Engineer: The site on the bacterial guanyl-specific ribonuclease Sa3 is mostly loops, with acidic, basic and aromatic side chains close together. How does a binder complement one charge without being repelled by its neighbor?

The target is: MGTVRESRLPVEARRTLVLIDKGGPFPYAKDGVVFGNFEGHLPKHRRGYYHEYTVSTPGSHDRGARRMVTGQGGEIYYTDDHYNSFRAVLR

The starting 89-residue minibinder is: MINKIDFEKVRFIIKDKNGNVLKAKITFPPKKTKDKVRFSLETDDGDDFVIVVYLKNGKVSIYEEGEELISEIEADPKKNEFKVTILDE

In silico complex, binder last:
């Protein structure tokens, strides 16, 4: 799995990390829901281990393709292709 | 070659178990490999779906928020359409 430093993320992704660190409030109804990981792109864990958050796409009227996924071990993953691939975020 | 679906113009009709049509749109160009075509869809309510069509056997899988859904899927090549009935809660 590839990596990306937090400083190299889009500004919208860094803003989402701030909200995650604070525990919200979140701008999208689906922010904080369980991510099932059934396609298996992330390390395997029991359901409930991963939660997902929307990273806004400028000019988009919908959620777009950008997501942050957090794991219970403090892991952070970023996708910009709607869960097709992830990079581990290095803080 | 066994299937007459044009994956660049295909439509998905997605229904829940109660018969409600979910207004979903394809949000990105489909990602095609030799084995499968992967579609990203989003509803007006912000629900995420991923649909994967496996080219070898015609299997179709649908995922919501990373969870594979139990579904019934019907291909209609005449309409260039897949009808997906979600059976999960």
């Amino acid at each position: 799995m590839g990596t990306v430093r937090e400083s190299r993320l889009p500004v919208e992704a860094r803003r989402t990390l701030v909200l995650i660190d604070k525990g919200g409030p979140f701008p999208y109804a689906k922010d904080g829901v369980v991510f099932g990981n059934f396609e298996g792109h992330l390390p395997k864990h029991r359901r409930g281990y991963y939660h997902e958050y929307t990273v806004s796409t400028p000019g988009s009227h919908d959620r777009g393709a950008r997501r942050m996924v957090t794991g219970q071990g403090g892991e952070i993953y970023y996708t910009d292709d709607h869960y097709n691939s992830f990079r581990a975020v290095l803080r | 070659m066994i299937n007459k679906i044009d994956f660049e113009k295909v439509r998905f009709i997605i229904k829940d178990k109660n018969g409600n049509v979910l207004k979903a749109k394809i949000t990105f160009p489909p990602k095609k490999t030799k084995d499968k075509v992967r579609f990203s869809l989003e509803t007006d309510d912000g629900d995420d779906f991923v649909i994967v069509v496996y080219l070898k056997n015609g299997k179709v899988s649908i995922y919501e928020e990373g969870e594979e859904l139990i579904s019934e899927i019907e291909a209609d090549p005449k309409k260039n359409e897949f009808k997906v009935t979600i059976l999960d809660e």

Analyst: That depends on where each side chain lands. Every structure and effect on binding discussed here comes from computation rather than experiment.

Engineer: The first step changes the binder by K25->Y + K31->S + D48->H + G66->W. What is at stake?

Analyst: On a strand, D48 pairs with target R63 and R67 and hydrogen-bonds to target H82 and Y83. Loop residue G66 bonds to the backbone of target N37 and F38, while K25 and K31 meet target D62 and N84. The set is computed to be strongly unfavorable. No reliable binding mode emerges, and no single change can be blamed.

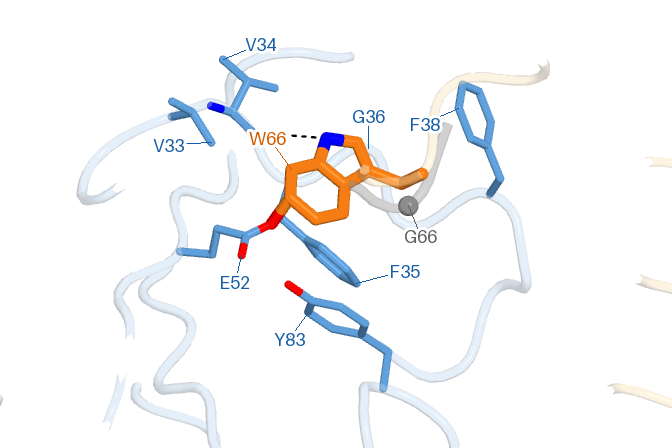
G66->W near target G36, F38 and Y83, with the old residue gray, the new one orange and the target blue. Here and below, any dashes link polar atoms that lie close in one sampled model; the discussion ignores those that don't recur across predictions.

Engineer: What about D45->K?

Analyst: This loop aspartate has no lasting target contact. The reversal is computed to be neutral, probably because lysine finds no partner either.

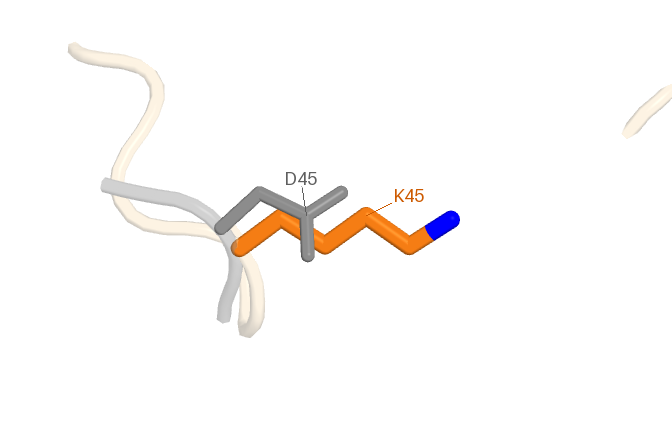
D45->K, with no target residue near enough to draw.

Engineer: And E42->N + E65->R + G66->D?

Analyst: Strand residue E42 bonds to target R63's backbone. E65 pairs with that arginine and, like G66, makes backbone hydrogen bonds to the target. The combination is computed to be unfavorable, with no dependable placement. Arginine may repel target R63, or aspartate may crowd the backbone pairing.

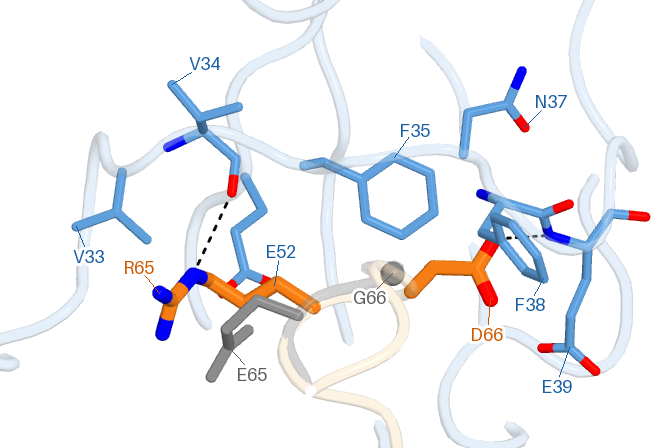
E65->R + G66->D near target N37, F38, E39 and E52.

Engineer: Does T27->V matter?

Analyst: This loop threonine only grazes target D62. The computed effect is neutral, and valine's contact is just as faint. The starting design remains the current lead.

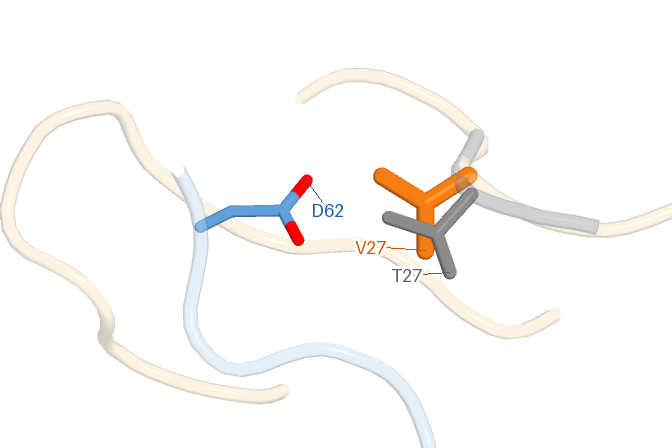
T27->V beside target D62.

Engineer: How does F28->V + S40->A + E65->H fare?

Analyst: Loop residue F28 rests on target A65 and H82, strand residue S40 bonds to that histidine, and E65 pairs with target R63 beside acidic target E52. The step is computed to be favorable and becomes the current lead. H65 hydrogen-bonds to target E52 and touches target V33, V28 meets target D81, and A40 stays against target H82. Binder T27 gains a bond to target H82, and binder E42 a salt bridge to target R67. Replacing acid-acid repulsion with a hydrogen bond plausibly helps, though the three changes share the credit.

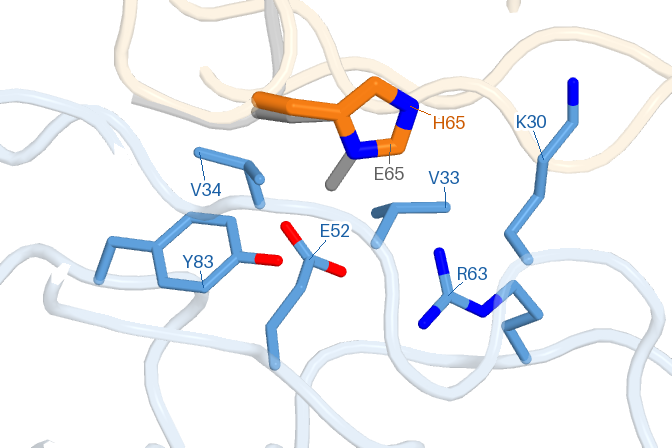
E65->H among target V33, E52, R63 and Y83.

Engineer: What does D48->Q do?

Analyst: D48 still engages target R63, R67, H82 and Y83, despite target E52 nearby. This lone change is computed to be highly unfavorable, leaving no credible complex. A longer, uncharged amide presumably cannot replace a compact carboxylate serving two arginines.

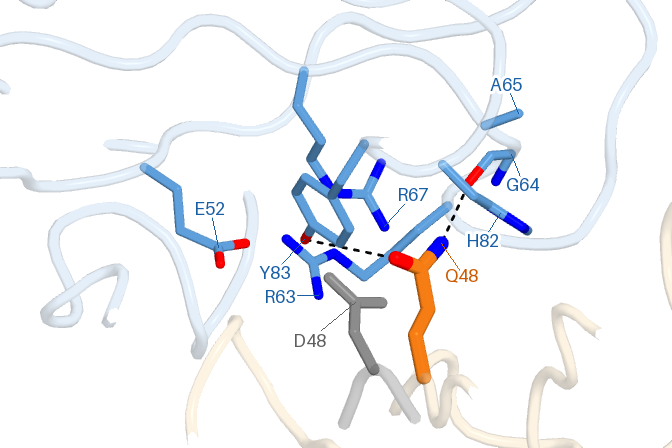
D48->Q among target R63, R67, H82 and Y83.

Engineer: And E67->R?

Analyst: Loop residue E67 lies against target G36 and F38 and pairs with target R47. Reversing its charge is computed to be very unfavorable. The binder's placement becomes uncertain, with repulsion from target R47 a likely cause.

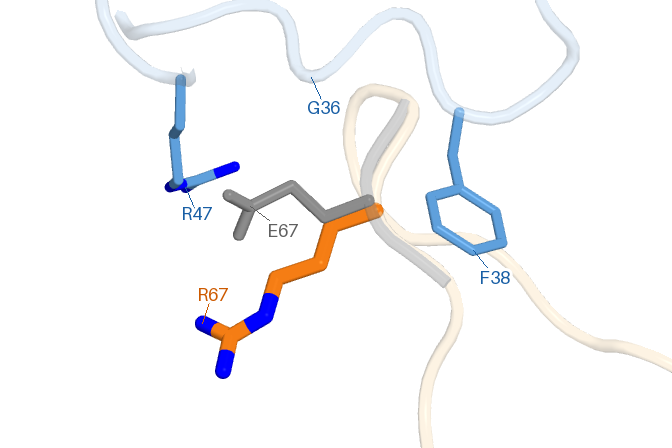
E67->R near target G36, F38 and R47.

Engineer: What comes of R38->E + E42->M + V50->A + E68->R?

Analyst: Strand residue R38 pairs with target E39, and E42 with target R67. V50, also on a strand, brushes target E39 and H82, and loop residue E68 leans on target F38. Together the changes are computed to be neutral and are not kept. Binder E38 faces target E39's like charge but bonds to target H41, M42 nestles against target D62, R63 and H82, and A50 and R68 make little contact. Gains may offset the lost salt bridges.

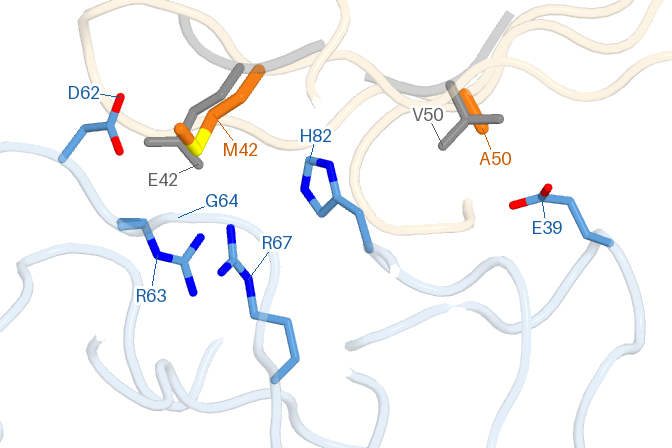
E42->M + V50->A near target E39, D62, R63 and H82.

Engineer: What about R38->Q alone?

Analyst: Besides its salt bridge, R38 bonds to target H82's backbone and touches target N84. Glutamine is computed to be strongly unfavorable, with no trustworthy docking. Losing those contacts without compensation could explain it, though the previous step suggests that arginine is replaceable in some settings.

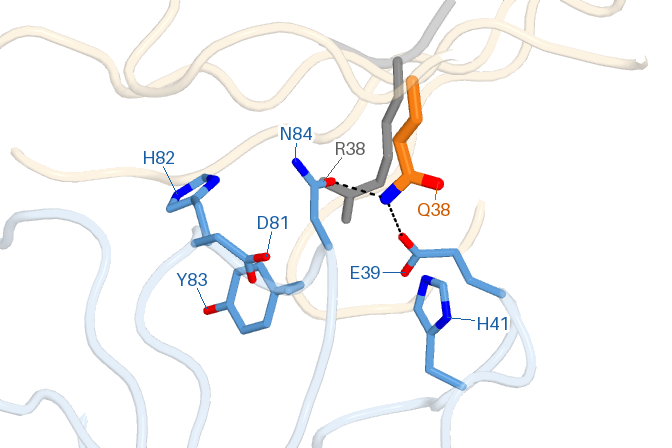
R38->Q near target E39, H82 and N84.

Engineer: Take K31->R + A40->R + L41->K + D48->G.

Analyst: K31 skims target N84, A40 and more faintly L41 touch target H82, and D48 holds the two target arginines. The computed result is heavily unfavorable, and no clear interface remains. Losing D48 might suffice, and R40 would add bulk and positive charge near those arginines.

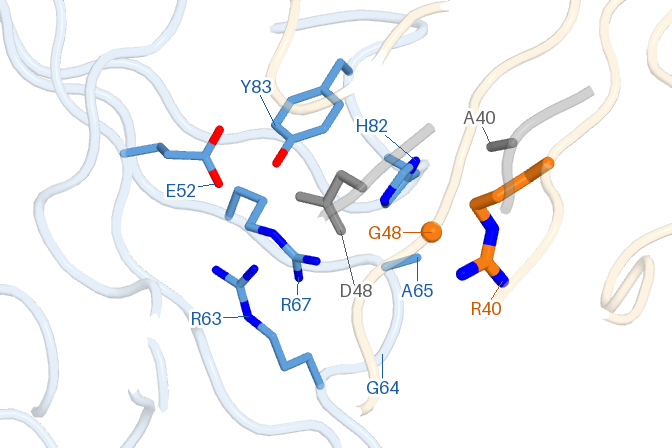
A40->R + D48->G near target R63, R67 and H82.

Engineer: And K31->L + E42->D + E67->R?

Analyst: K31 is marginal, E42 reaches target R63 and R67, and E67 pairs with target R47. This is computed to be unfavorable. L31 stays marginal, the shorter D42 loses both arginines and sits near acidic target D62, and binder R67 faces target R47. Binder T27 and V28 also lose contacts. Mismatched charges probably hurt, but the contacts don't clearly explain why the penalty is milder than for E67->R alone.

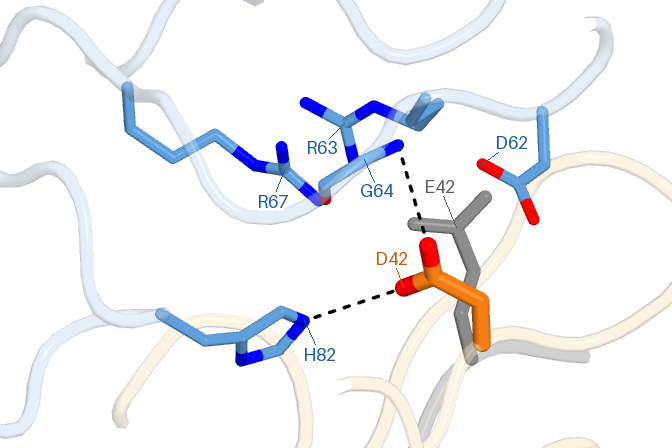
E42->D near target D62, R63 and R67.

Engineer: How about E67->D?

Analyst: The glutamate touches target G36, F38 and R47. Shortening it is computed to be neutral, so the current lead stands. Aspartate gives up the first two contacts but keeps the salt bridge, suggesting that charge matters more than length here.

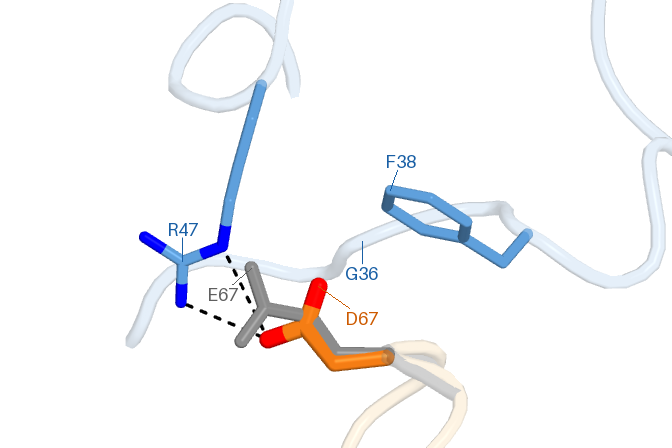
E67->D beside target G36, F38 and R47.

Engineer: What of R38->V + V52->H + G66->L + E67->Q?

Analyst: R38 and E67 supply salt bridges, G66 pairs with target backbone, and strand residue V52 just reaches target E39. The set is computed to be very unfavorable, with no reliable arrangement. Removing two charges while enlarging a snug glycine offers several possible causes.

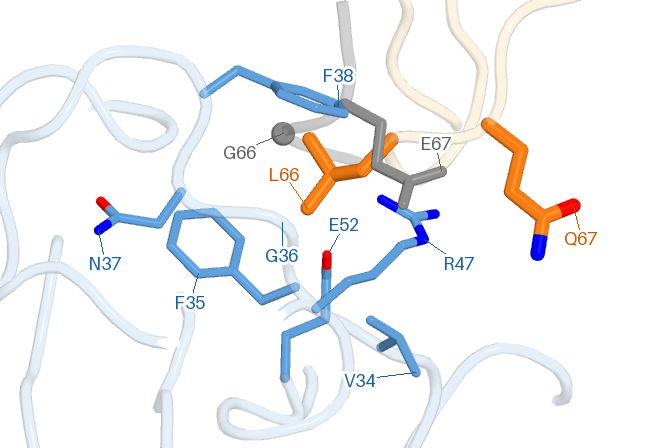
G66->L + E67->Q near target N37, F38 and R47.

Engineer: And K31->E?

Analyst: This loop lysine scarcely meets target N84. Glutamate is computed to be favorable and joins the current lead. It hydrogen-bonds to target N84, as binder R38 now does, while binder E42 gains a bond to target G64's backbone. A carboxylate accepting a bond from the asparagine amide may explain the gain.

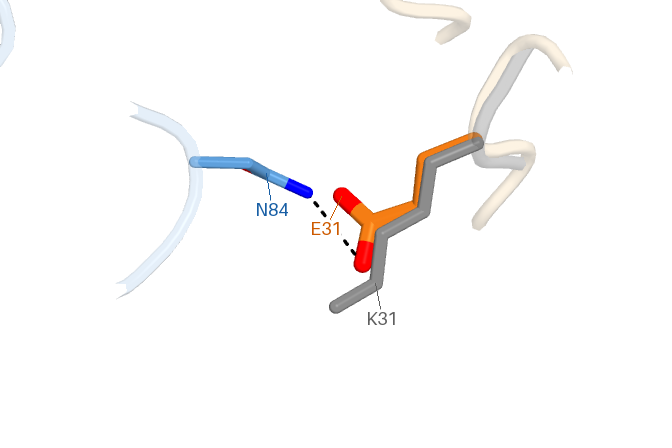
K31->E beside target N84.

Engineer: Consider R38->I + D47->Q + D48->I + V52->L.

Analyst: R38 pairs with target E39, D47 with target K30, and D48 with target R63 and R67, while V52 is peripheral. These strand changes are computed to be strongly unfavorable. No convincing complex results, probably because uncharged replacements leave those target charges without partners.

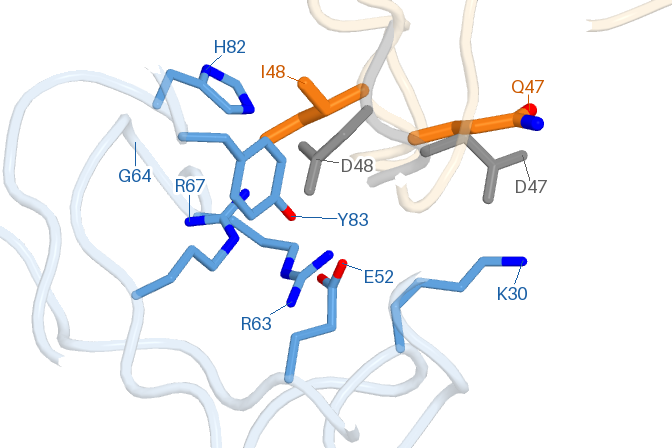
D47->Q + D48->I, overlaid on the earlier design's pose, near target K30, R63 and R67.

Engineer: What does E68->L bring?

Analyst: E68 lies against target F38. The change is computed to be favorable and is carried forward. Leucine keeps that contact, and its nonpolar side chain likely suits an aromatic ring better than an acid does.

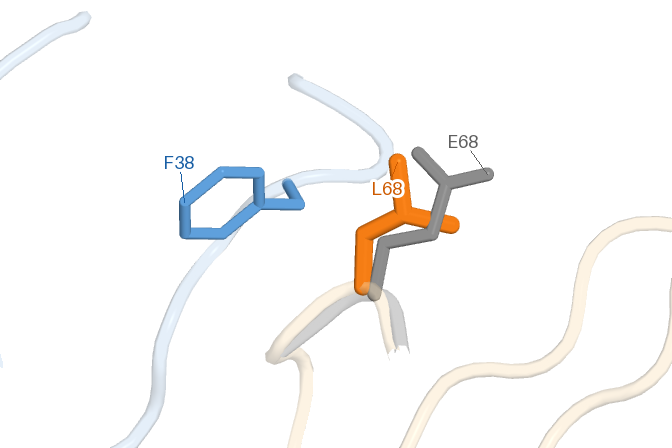
E68->L beside target F38.

Engineer: And K25->Y + T27->N + R38->M?

Analyst: Strand residue K25 now pairs with target D62, T27 bonds to target H82, and R38 links target E39, H82 and N84. The trio is computed to be highly unfavorable, leaving the binding mode unresolved. Losing any of these polar contacts could contribute.

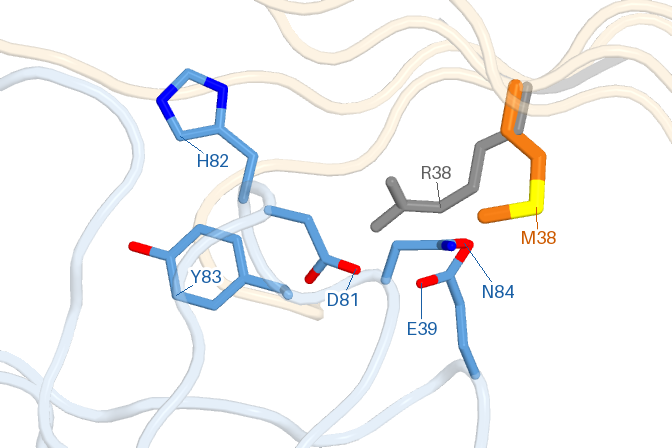
R38->M near target E39, H82 and N84.

Engineer: What about I13->E + D45->K + E67->D + P77->A?

Analyst: Strand residue I13 and loop residue P77 lack stable target contacts, D45 grazes target K30, and E67 pairs with target R47. The step is computed to be favorable and becomes the current lead. D67 retains the salt bridge, and the others gain no contacts. D45->K and E67->D are each neutral in earlier steps, and the contacts don't explain this improvement.

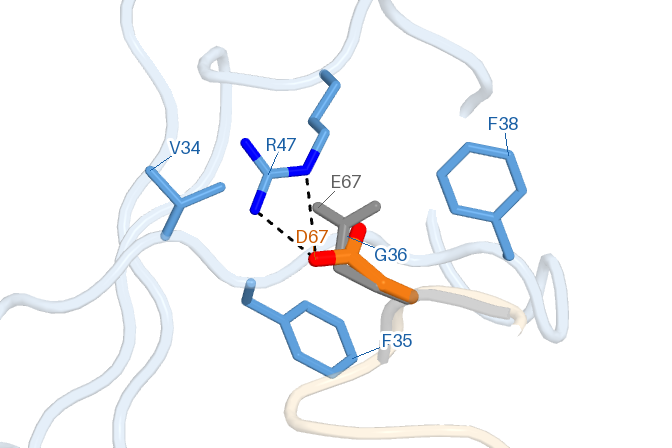
E67->D near target G36, F38 and R47.

Engineer: Which design is best overall?

Analyst: This one, computed to be far more favorable than the start. It carries I13->E + F28->V + K31->E + S40->A + D45->K + E65->H + E67->D + E68->L + P77->A.

Its sequence is: MINKIDFEKVRFEIKDKNGNVLKAKITVPPEKTKDKVRFALETDKGDDFVIVVYLKNGKVSIYEHGDLLISEIEADAKKNEFKVTILDE

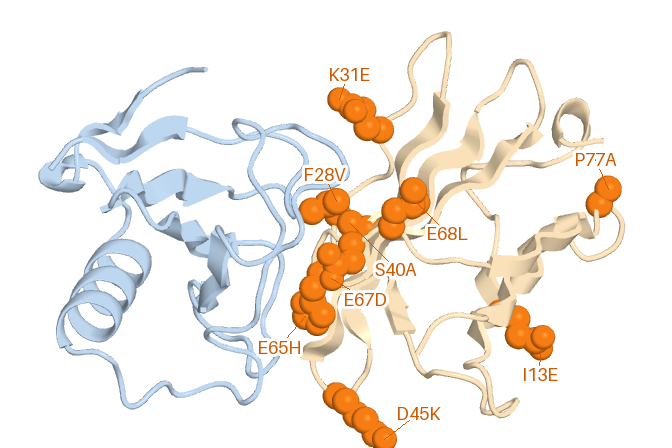
The final complex, with the target pale blue, the binder pale orange and side chains that differ from the start as orange spheres.

Engineer: So what does this target want from a binder?

Analyst: The predictions favor locally matched charges: aspartate at binder position 48 for target R63 and R67, arginine at 38 for target E39, and either acid at 67 for target R47. They also favor glutamate at binder 31 for target N84 and leucine at 68 against target F38.

With less certainty, since the evidence comes from combined changes, they favor histidine at binder 65 beside target E52, small side chains at 28 and 40, glutamate's reach at 42, and glycine at 66 for backbone pairing. They argue against removing the charge at binder 48, replacing the arginine at 38 without compensation, putting a positive charge at 67, or crowding 66.